# Pairing a minibinder with the strands of a DUF3850 protein

An exposed β-strand poses a chemical problem: its backbone needs hydrogen-bond partners, while the side chains around it mix oily, polar and charged groups that a binder must also accommodate. Here a 71-residue minibinder meets such a site on a DUF3850 domain-containing protein from Xenorhabdus. All structures and binding effects below are computed, and none is an experimental measurement.

Target: MFDVRLPTQRINTMEINKMTKGTMNTIHNLKIRSVDFNAINGGDKKAEFRINDHEYKKGDFLGLHEIDDNDNFTSDSIFVKVTDVTVIDSDLYPQIGGEFVLLSFELSSMSYVFA

Starting binder: MKLIAKVYFGTDNPKIPLEDRYIDETIADVDEEKNEPTMKIKLSEEDREKLFSEDSDYKGKHKIEFYDEEQ

Modelled complex:
Amino acid sequence: MFDVRLPTQRINTMEINKMTKGTMNTIHNLKIRSVDFNAINGGDKKAEFRINDHEYKKGDFLGLHEIDDNDNFTSDSIFVKVTDVTVIDSDLYPQIGGEFVLLSFELSSMSYVFA
Amino acid sequence: MKLIAKVYFGTDNPKIPLEDRYIDETIADVDEEKNEPTMKIKLSEEDREKLFSEDSDYKGKHKIEFYDEEQ
């Protein structure tokens, strides 16, 4: 008689971006200037170049909080869903000082309501 | 489909229990083909300040957990 006990603690990546029971996504909250906010919200701008200071993943969200020319938050924010993450570092561009990401995204229907 | 969305501050501090990171619980209306939610997250101005404070344990991130709504 064969008795098999398997400690199966594997991450199943096939369903990582599917929103079902127990799924966890990250919202990365970032400041964004009004010109870029308006370009994203209007559909003209579909990517952002940022310092790689988060653990950005495809399927995560960016919560973009608009700031004005005086660095004050406005009453506005938008969400985008990350569709691609490209890491840019000195392996690719030897003279670049630091590690960056190009985040490709699409508009999301999520929103903050500030209370 | 409709899912329950529970929203918390993201933090790496193991001393802060999940209930102390709570932000909101709401219903997400999810486009099943695109796996994209429509939802509104209640956020106070105080909590927004925590997200962008250099010294905050709550800096930068939220975590969202999605749960089935029993139909």

Binder strand 3 pairs with the target around Ser111 and Val113, and strand 4 pairs around Asn25 and Ile27. The binder's helix sets Phe52 against target Asn29, Leu30, Lys31, His65 and Phe73. Each mutant is built on, and compared with, the best binder so far, called the working design.

## The paired strands and their neighbours

Problem. If L3V goes into the binder, is the predicted complex more or less stable?

Solution. About equally stable. Binder Leu3, on strand 1, rests against target Met19, whereas the shorter valine finds no lasting partner. That contact seems dispensable. The starting binder remains the working design.

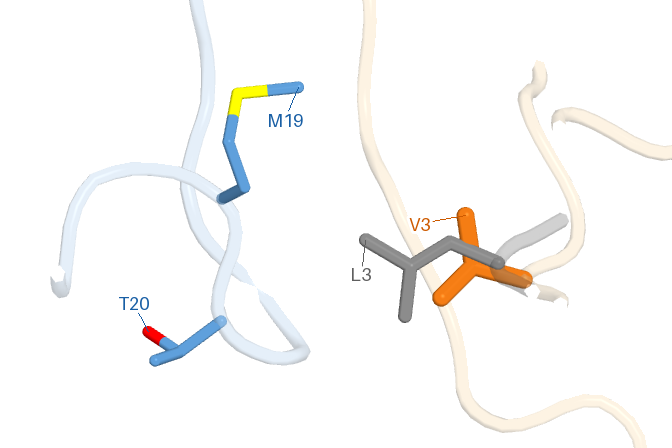
L3V near target Met19 and Thr20, with the old side chain gray, the new one orange and target residues blue. Each close-up shows one of several predicted models, with close polar atoms joined by dashes; the text counts only contacts that most of the models share.

Problem. With H62Q+E65Q, would the binder be expected to hold the target more firmly?

Solution. Yes, more firmly, and both mutations carry forward. On strand 4, Gln62 keeps the histidine's contacts with target Ile27 and Tyr112 and adds a hydrogen bond to target Asn29. Gln65 lies against target Met24 as the glutamate did, but without a charge. Either change could be responsible.

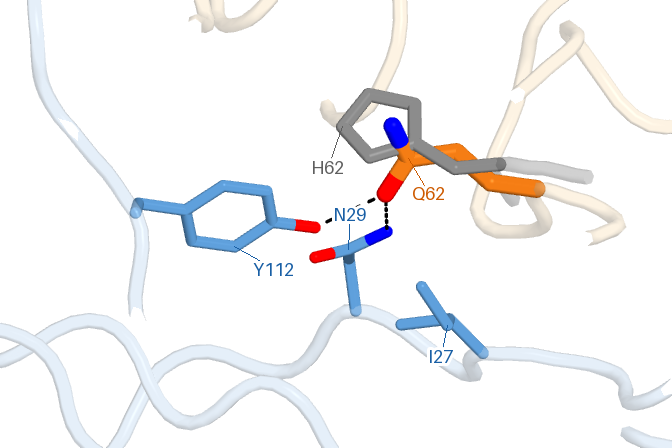
H62Q with target Ile27, Asn29 and Tyr112.

Problem. Is predicted binding lost with L3N+I41Y?

Solution. Yes, it declines, and the pair is dropped. Binder Asn3 gives up the leucine's contact, now with target Thr20. Tyr41 keeps strand 3's backbone bonds and its contact with target Tyr112, but the binder shifts and loses side-chain contacts with target Ser109 and Met110. The ring may be too bulky for the isoleucine's place.

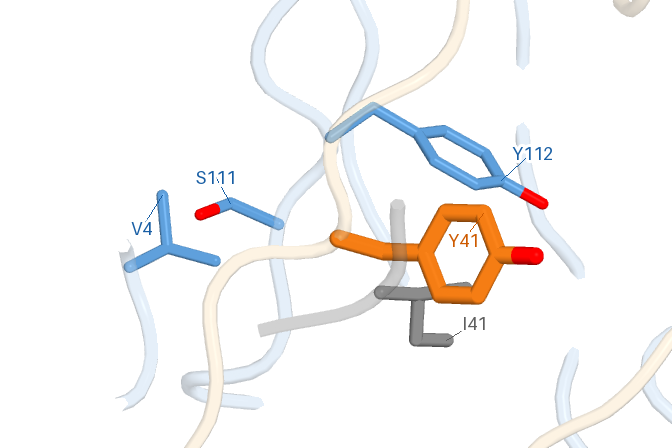
I41Y with target Val4, Ser111 and Tyr112, the old binder laid onto the new pose.

Problem. Does T38S+Q65E make the modelled complex more or less stable?

Solution. Less stable, so neither stays. On strand 3, Ser38 replaces the threonine's packing against target Ser109 with a hydrogen bond. Binder Glu65 still touches target Met24 and gains a salt bridge to Lys21, and the pose moves. New polar contacts may not repay the cost of shedding water.

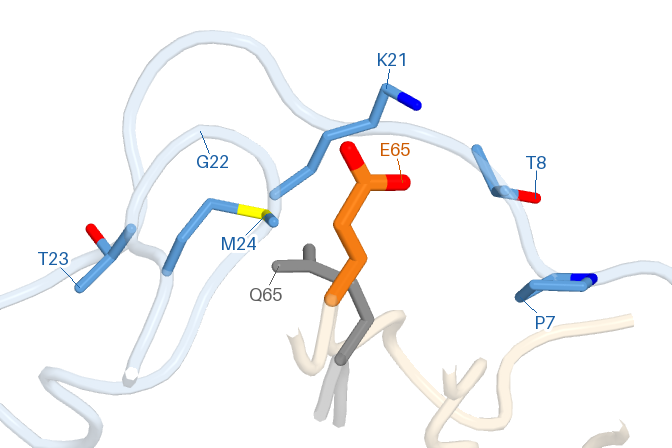
Q65E near target Lys21, Gly22, Thr23 and Met24.

## Loops and the face of strand 4

Problem. Would a binder carrying P17K+K42R grip more firmly in the model?

Solution. Yes, and it becomes the working design. Binder position 17 lies in a loop and has no stable target contact as either residue. On strand 3, Arg42 only grazes target Val113, as the lysine did. Small contacts change elsewhere, but those at the mutated positions do not explain the gain.

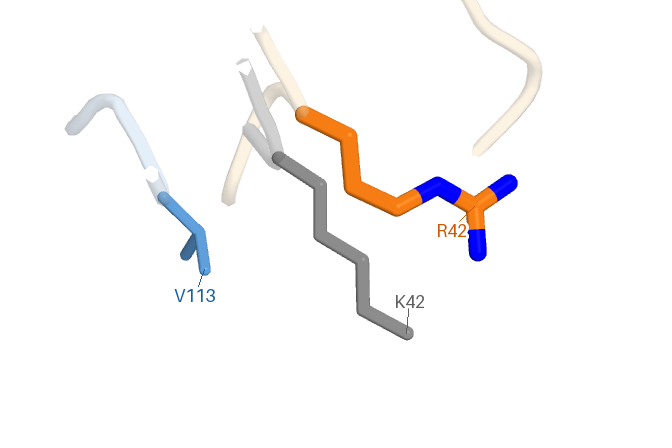
K42R beside target Val113.

Problem. Does K63I cost the binder predicted affinity?

Solution. No, it gains, and the mutation is kept. Binder Lys63 touches target Met24 and Thr26 and hydrogen-bonds to the threonine. Ile63 retains only the Met24 contact. A β-branched, nonpolar side chain suits both a strand and a methionine neighbour, which probably outweighs the lost bond.

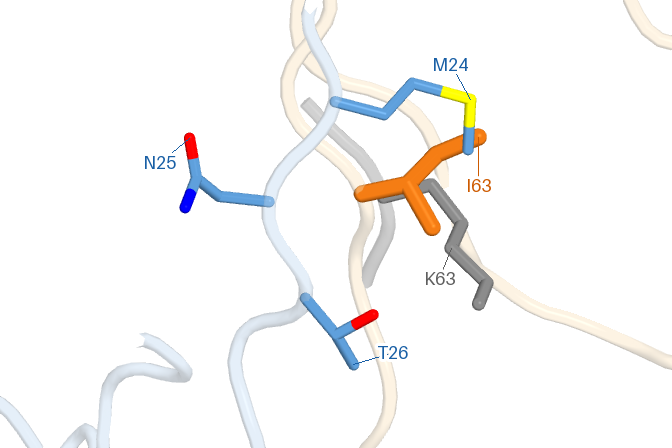
K63I with target Met24, Asn25 and Thr26.

Problem. With E70N, is the computed complex more or less stable?

Solution. About equally stable. Neither glutamate nor asparagine in the binder's tail makes a persistent target contact, so the charge there seems to matter little. Glu70 stays.

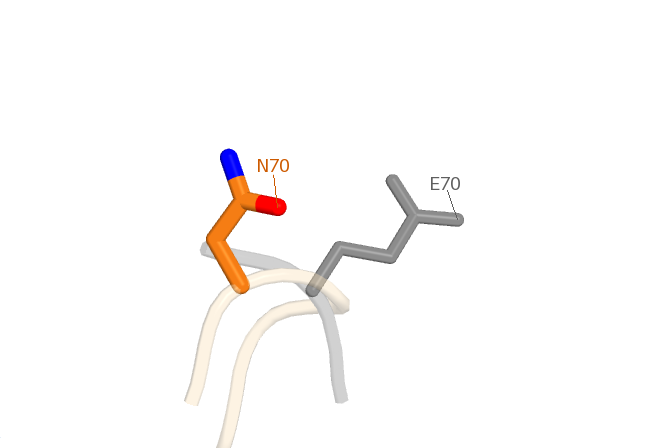
E70N, with no target residue close enough to draw.

Problem. Is K61M+Q65A expected to tighten the binder's hold?

Solution. No, it loosens greatly, and the pair is rejected. Binder Lys61 lies against target Thr26, but Met61 takes over the Ile27 and Tyr112 contacts typical of position 62. Ala65 loses target Met24 and bonds to the Thr23 backbone. Strand 4 appears to slip out of register, while binder Pro37 leaves target Phe61 and Met110.

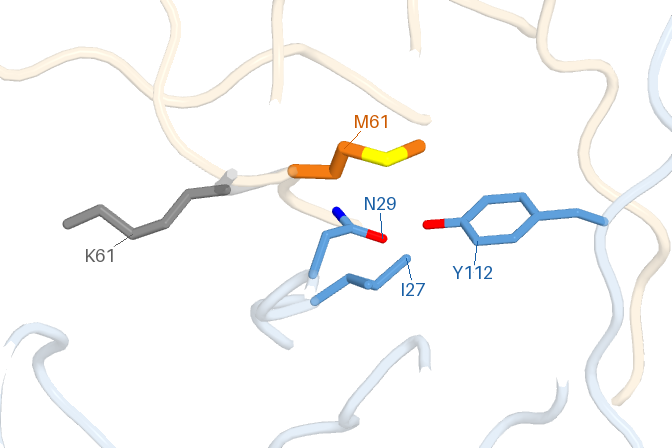
K61M with target Ile27, Asn29 and Tyr112, the old binder laid onto the new pose.

## Around target Tyr112 and the binder's helix

Problem. Is binding lost in the model with I41A+F52Y?

Solution. Yes, it falls sharply, and both are discarded. Binder Ala41 keeps the backbone bonds and still touches target Tyr112, though with far less surface than isoleucine offers. Tyr52 retains the phenylalanine's neighbours and adds hydrogen bonds to the backbone of target Asn29 and Leu30. A cavity at 41 or a crowded hydroxyl at 52 could explain the loss.

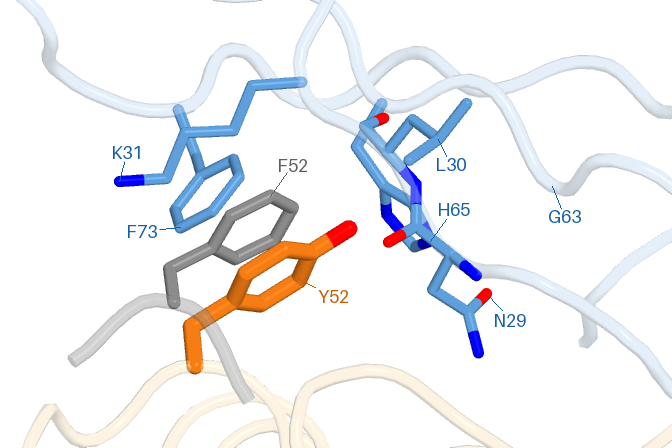
F52Y among target Asn29, Leu30, Lys31, His65 and Phe73.

Problem. If Q62L goes in, is the predicted complex more or less stable?

Solution. About equally stable, and Gln62 stays. Leucine keeps the backbone bond to target Ile27 and the packing against Ile27 and Tyr112, but cannot make the glutamine's side-chain bonds to target Asn29 and Tyr112. Those bonds seem optional, perhaps because nonpolar packing compensates.

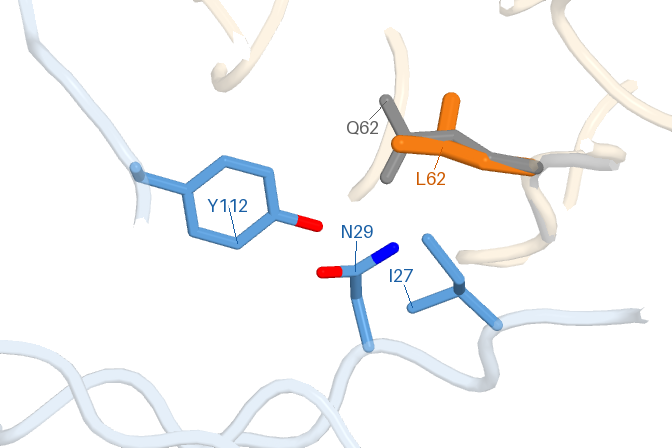
Q62L with target Ile27, Asn29 and Tyr112.

Problem. With N35D+Q62H, would the modelled binder hold on more firmly?

Solution. No, much less firmly, so the working design stands. Binder His62 reproduces the glutamine's contacts, including the bond to target Asn29. On strand 3, Asp35 loses the asparagine's contact with target Met19 and bonds through its backbone to target Lys81. Its charge may be unwelcome next to binder Glu36, which already lies near target Glu106, but the two mutations cannot be separated.

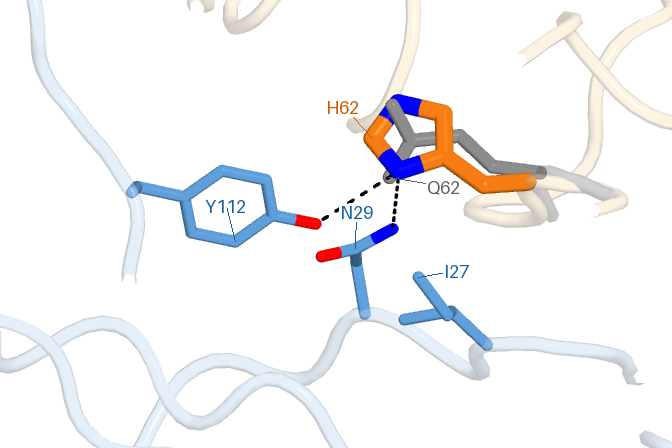
Q62H with target Ile27, Asn29 and Tyr112.

Problem. Does predicted binding suffer with R42K+Q65P?

Solution. No, it is roughly preserved, though the pair is not adopted. Binder Lys42 rests on target Ala115, where arginine skimmed Val113. Pro65 leaves target Met24 and only brushes Asn25. Proline lacks a backbone NH for strand pairing, and the pose shifts, but a new backbone bond from binder Ile63 to target Ile27 may compensate.

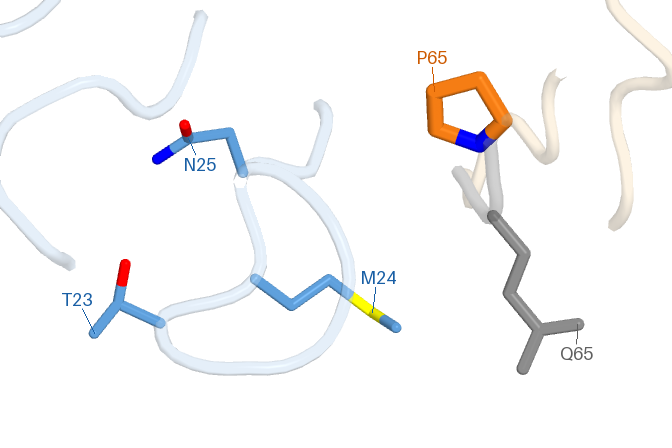
Q65P near target Thr23, Met24 and Asn25.

Problem. Does L43Y+S44F leave the computed complex more or less stable?

Solution. Less stable, and neither is kept. At the end of strand 3, Tyr43 keeps the leucine's contacts with target Tyr112 and Phe114 and also reaches His65. In the following loop, Phe44 lies against target Ala115, which serine scarcely reached. Binder Arg48 loses target Phe114, suggesting that the added bulk displaces existing packing.

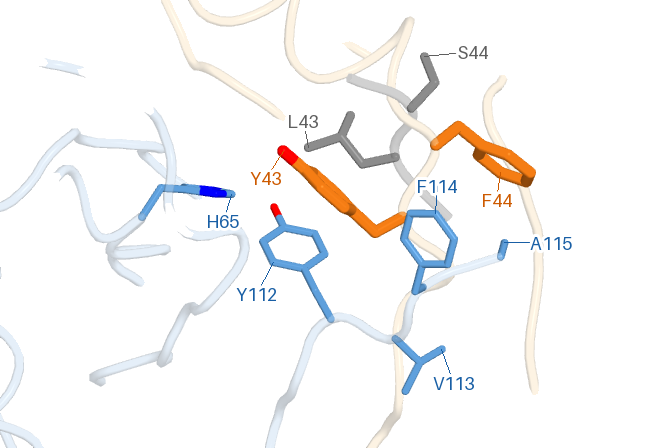
L43Y+S44F with target His65, Tyr112, Val113, Phe114 and Ala115.

Problem. Would F52V+I63Q be expected to strengthen the grip?

Solution. No, it weakens greatly, and the pair is dropped. Binder Val52 no longer reaches target Leu30 and probably underfills the phenylalanine's space. Gln63 still touches target Met24 but gives up the isoleucine's nonpolar, strand-favoring character. Both may contribute.

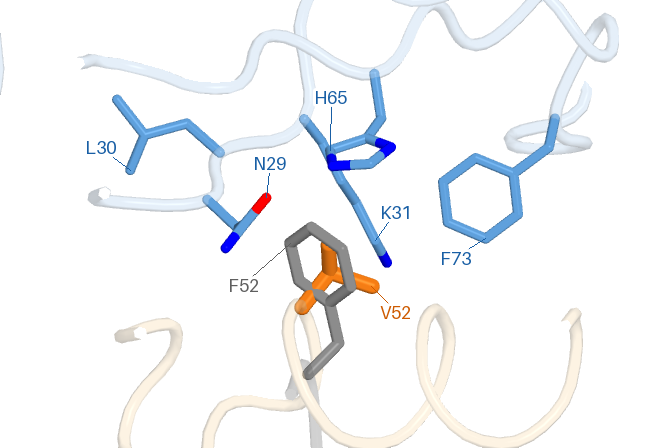
F52V among target Asn29, Leu30, Lys31, His65 and Phe73.

## The rim and the packed surfaces within it

Problem. Is modelled binding lost with D24T+R42K?

Solution. No, it is gained, and both mutations carry forward. Binder position 24, on strand 2, has no regular target contact before or after. The restored Lys42 grazes target Val113 just as arginine did. Threonine may steady the binder's own sheet, but the contacts offer no explanation.

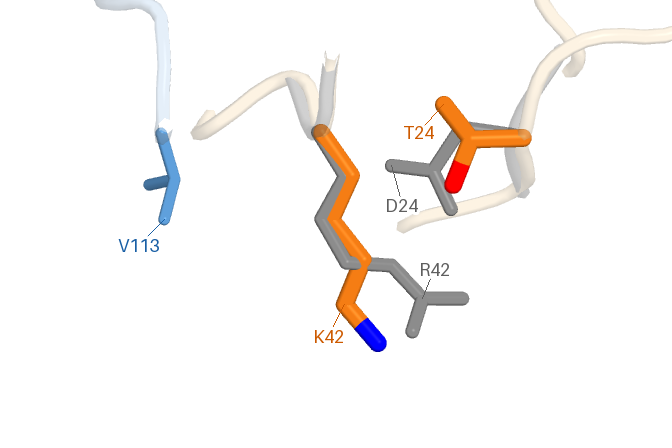
D24T+R42K, with target Val113 drawn.

Problem. If F52L+F66W goes into the binder, is the predicted complex more or less stable?

Solution. About equally stable, so the working design is unchanged. Binder Leu52 reaches all the phenylalanine's partners, including target Leu30. At the end of strand 4, Phe66 is only loosely engaged, whereas Trp66 lies against target Met19 and Met24 and hydrogen-bonds to Asn25 and, through its backbone, to Gly22 and Thr23. Both may be neutral, or their effects may cancel.

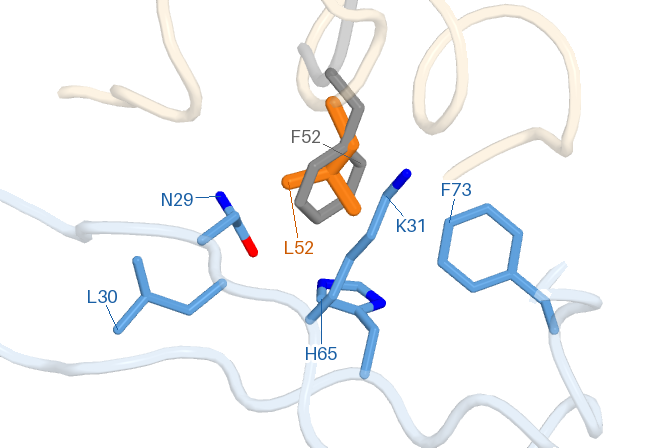
F52L among target Asn29, Leu30, Lys31, His65 and Phe73.

Problem. With E36L+L51F, does the model give a firmer hold?

Solution. No, a far weaker one, and both are rejected. Leu36 removes a like-charge pairing with target Glu106, but puts an oily group against that residue and target Lys81. In the helix, Phe51 presses on target Asn29, which leucine hardly touched, and binder Gly60 loses a hydrogen bond to it. Covering polar groups with nonpolar ones may be the cost.

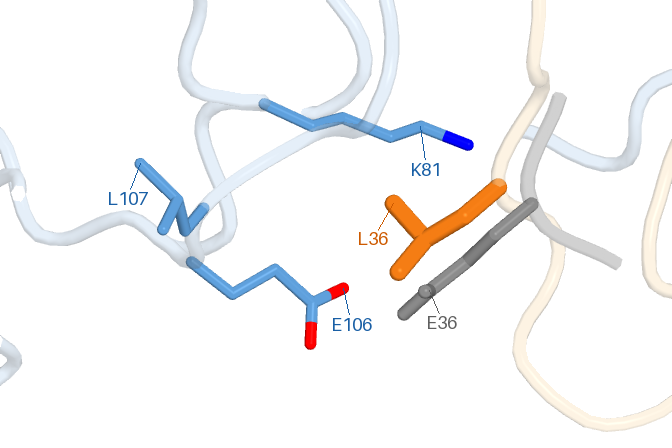
E36L with target Lys81, Glu106 and Leu107.

Problem. Is predicted binding lost with M39R+D68Y?

Solution. Yes, it drops steeply, and the pair is discarded. In the working design, binder Met39 lies against target Met110 and pairs with the Ser111 backbone, while Asp68 in the tail just brushes target Lys21. The mutant has no reliable pose, so its contacts are unknown. A charge forced against Met110 is one plausible cause.

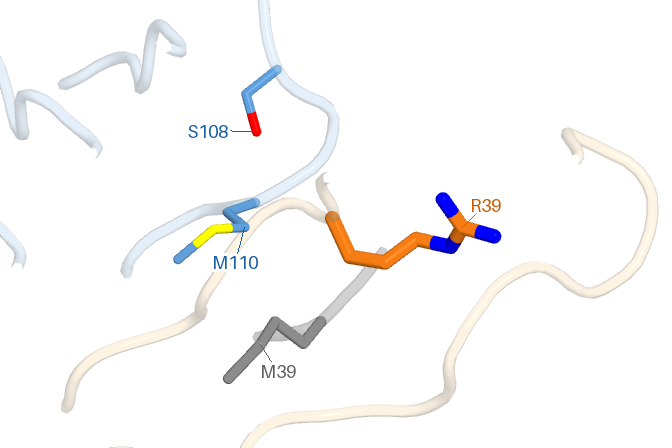
M39R with target Ser108 and Met110, the mutant laid onto the earlier design's pose.

Problem. Does K61Y+D68E make the modelled complex more or less stable?

Solution. Less stable, and neither stays. Binder Tyr61 lies against target Thr26 as the lysine did, and Glu68 reaches target Met19, where aspartate only skirted Lys21. Binder Gly60 loses a hydrogen bond to target Asn29, so the ring may disturb the entry to strand 4.

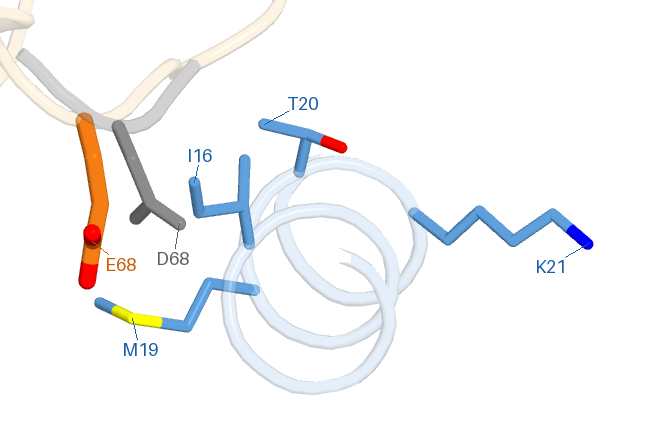
D68E near target Ile16, Met19, Thr20 and Lys21.

## What the target asks of a binder

The best design carries P17K+D24T+H62Q+K63I+E65Q. Its predicted binding is far better than that of the starting binder, and its interface is modelled with confidence.

Final binder: MKLIAKVYFGTDNPKIKLEDRYITETIADVDEEKNEPTMKIKLSEEDREKLFSEDSDYKGKQIIQFYDEEQ

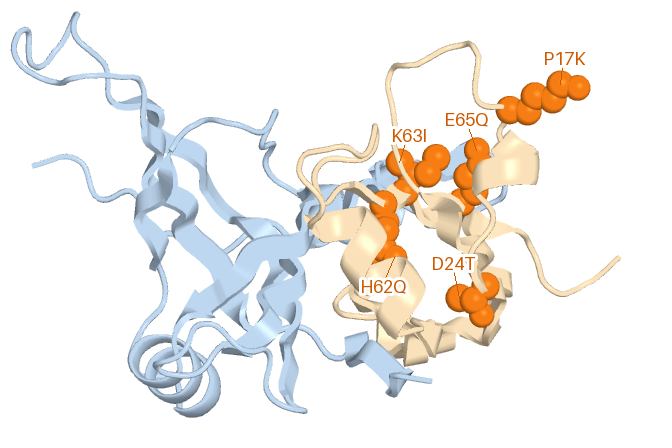
The final complex, with the target pale blue, the binder pale orange and side chains that differ from the start as orange spheres.

The predictions favor backbone pairing along two edges: binder positions 39, 41 and 43 with target Ser111, Val113 and Ala115, and binder positions 60, 62 and 64 with target Asn29, Ile27 and Asn25. Medium-sized nonpolar side chains at 39, 41 and 43 cover target Met110, Phe79, Tyr112 and Phe114. In the helix, Arg48 and Phe52 meet target His65 and Phe73, and leucine may also serve at 52.

On strand 4, the clearest preference is for isoleucine over lysine at 63, beside target Met24. Position 62 accepts glutamine or leucine. The predictions also lean toward Lys61 and an uncharged Gln65, although these are only tested alongside other mutations.

With the same caution, they disfavor added rings at binder positions 41, 43, 44 and 51, small residues at 41 or 52, tyrosine at 52, a charge at 35 or 39, and leucine at 36 between the target's charged groups. Extra hydrogen bonds or a salt bridge do not by themselves ensure better predicted binding, and side chains that fit without disturbing the strand pairing appear to be the safer choice.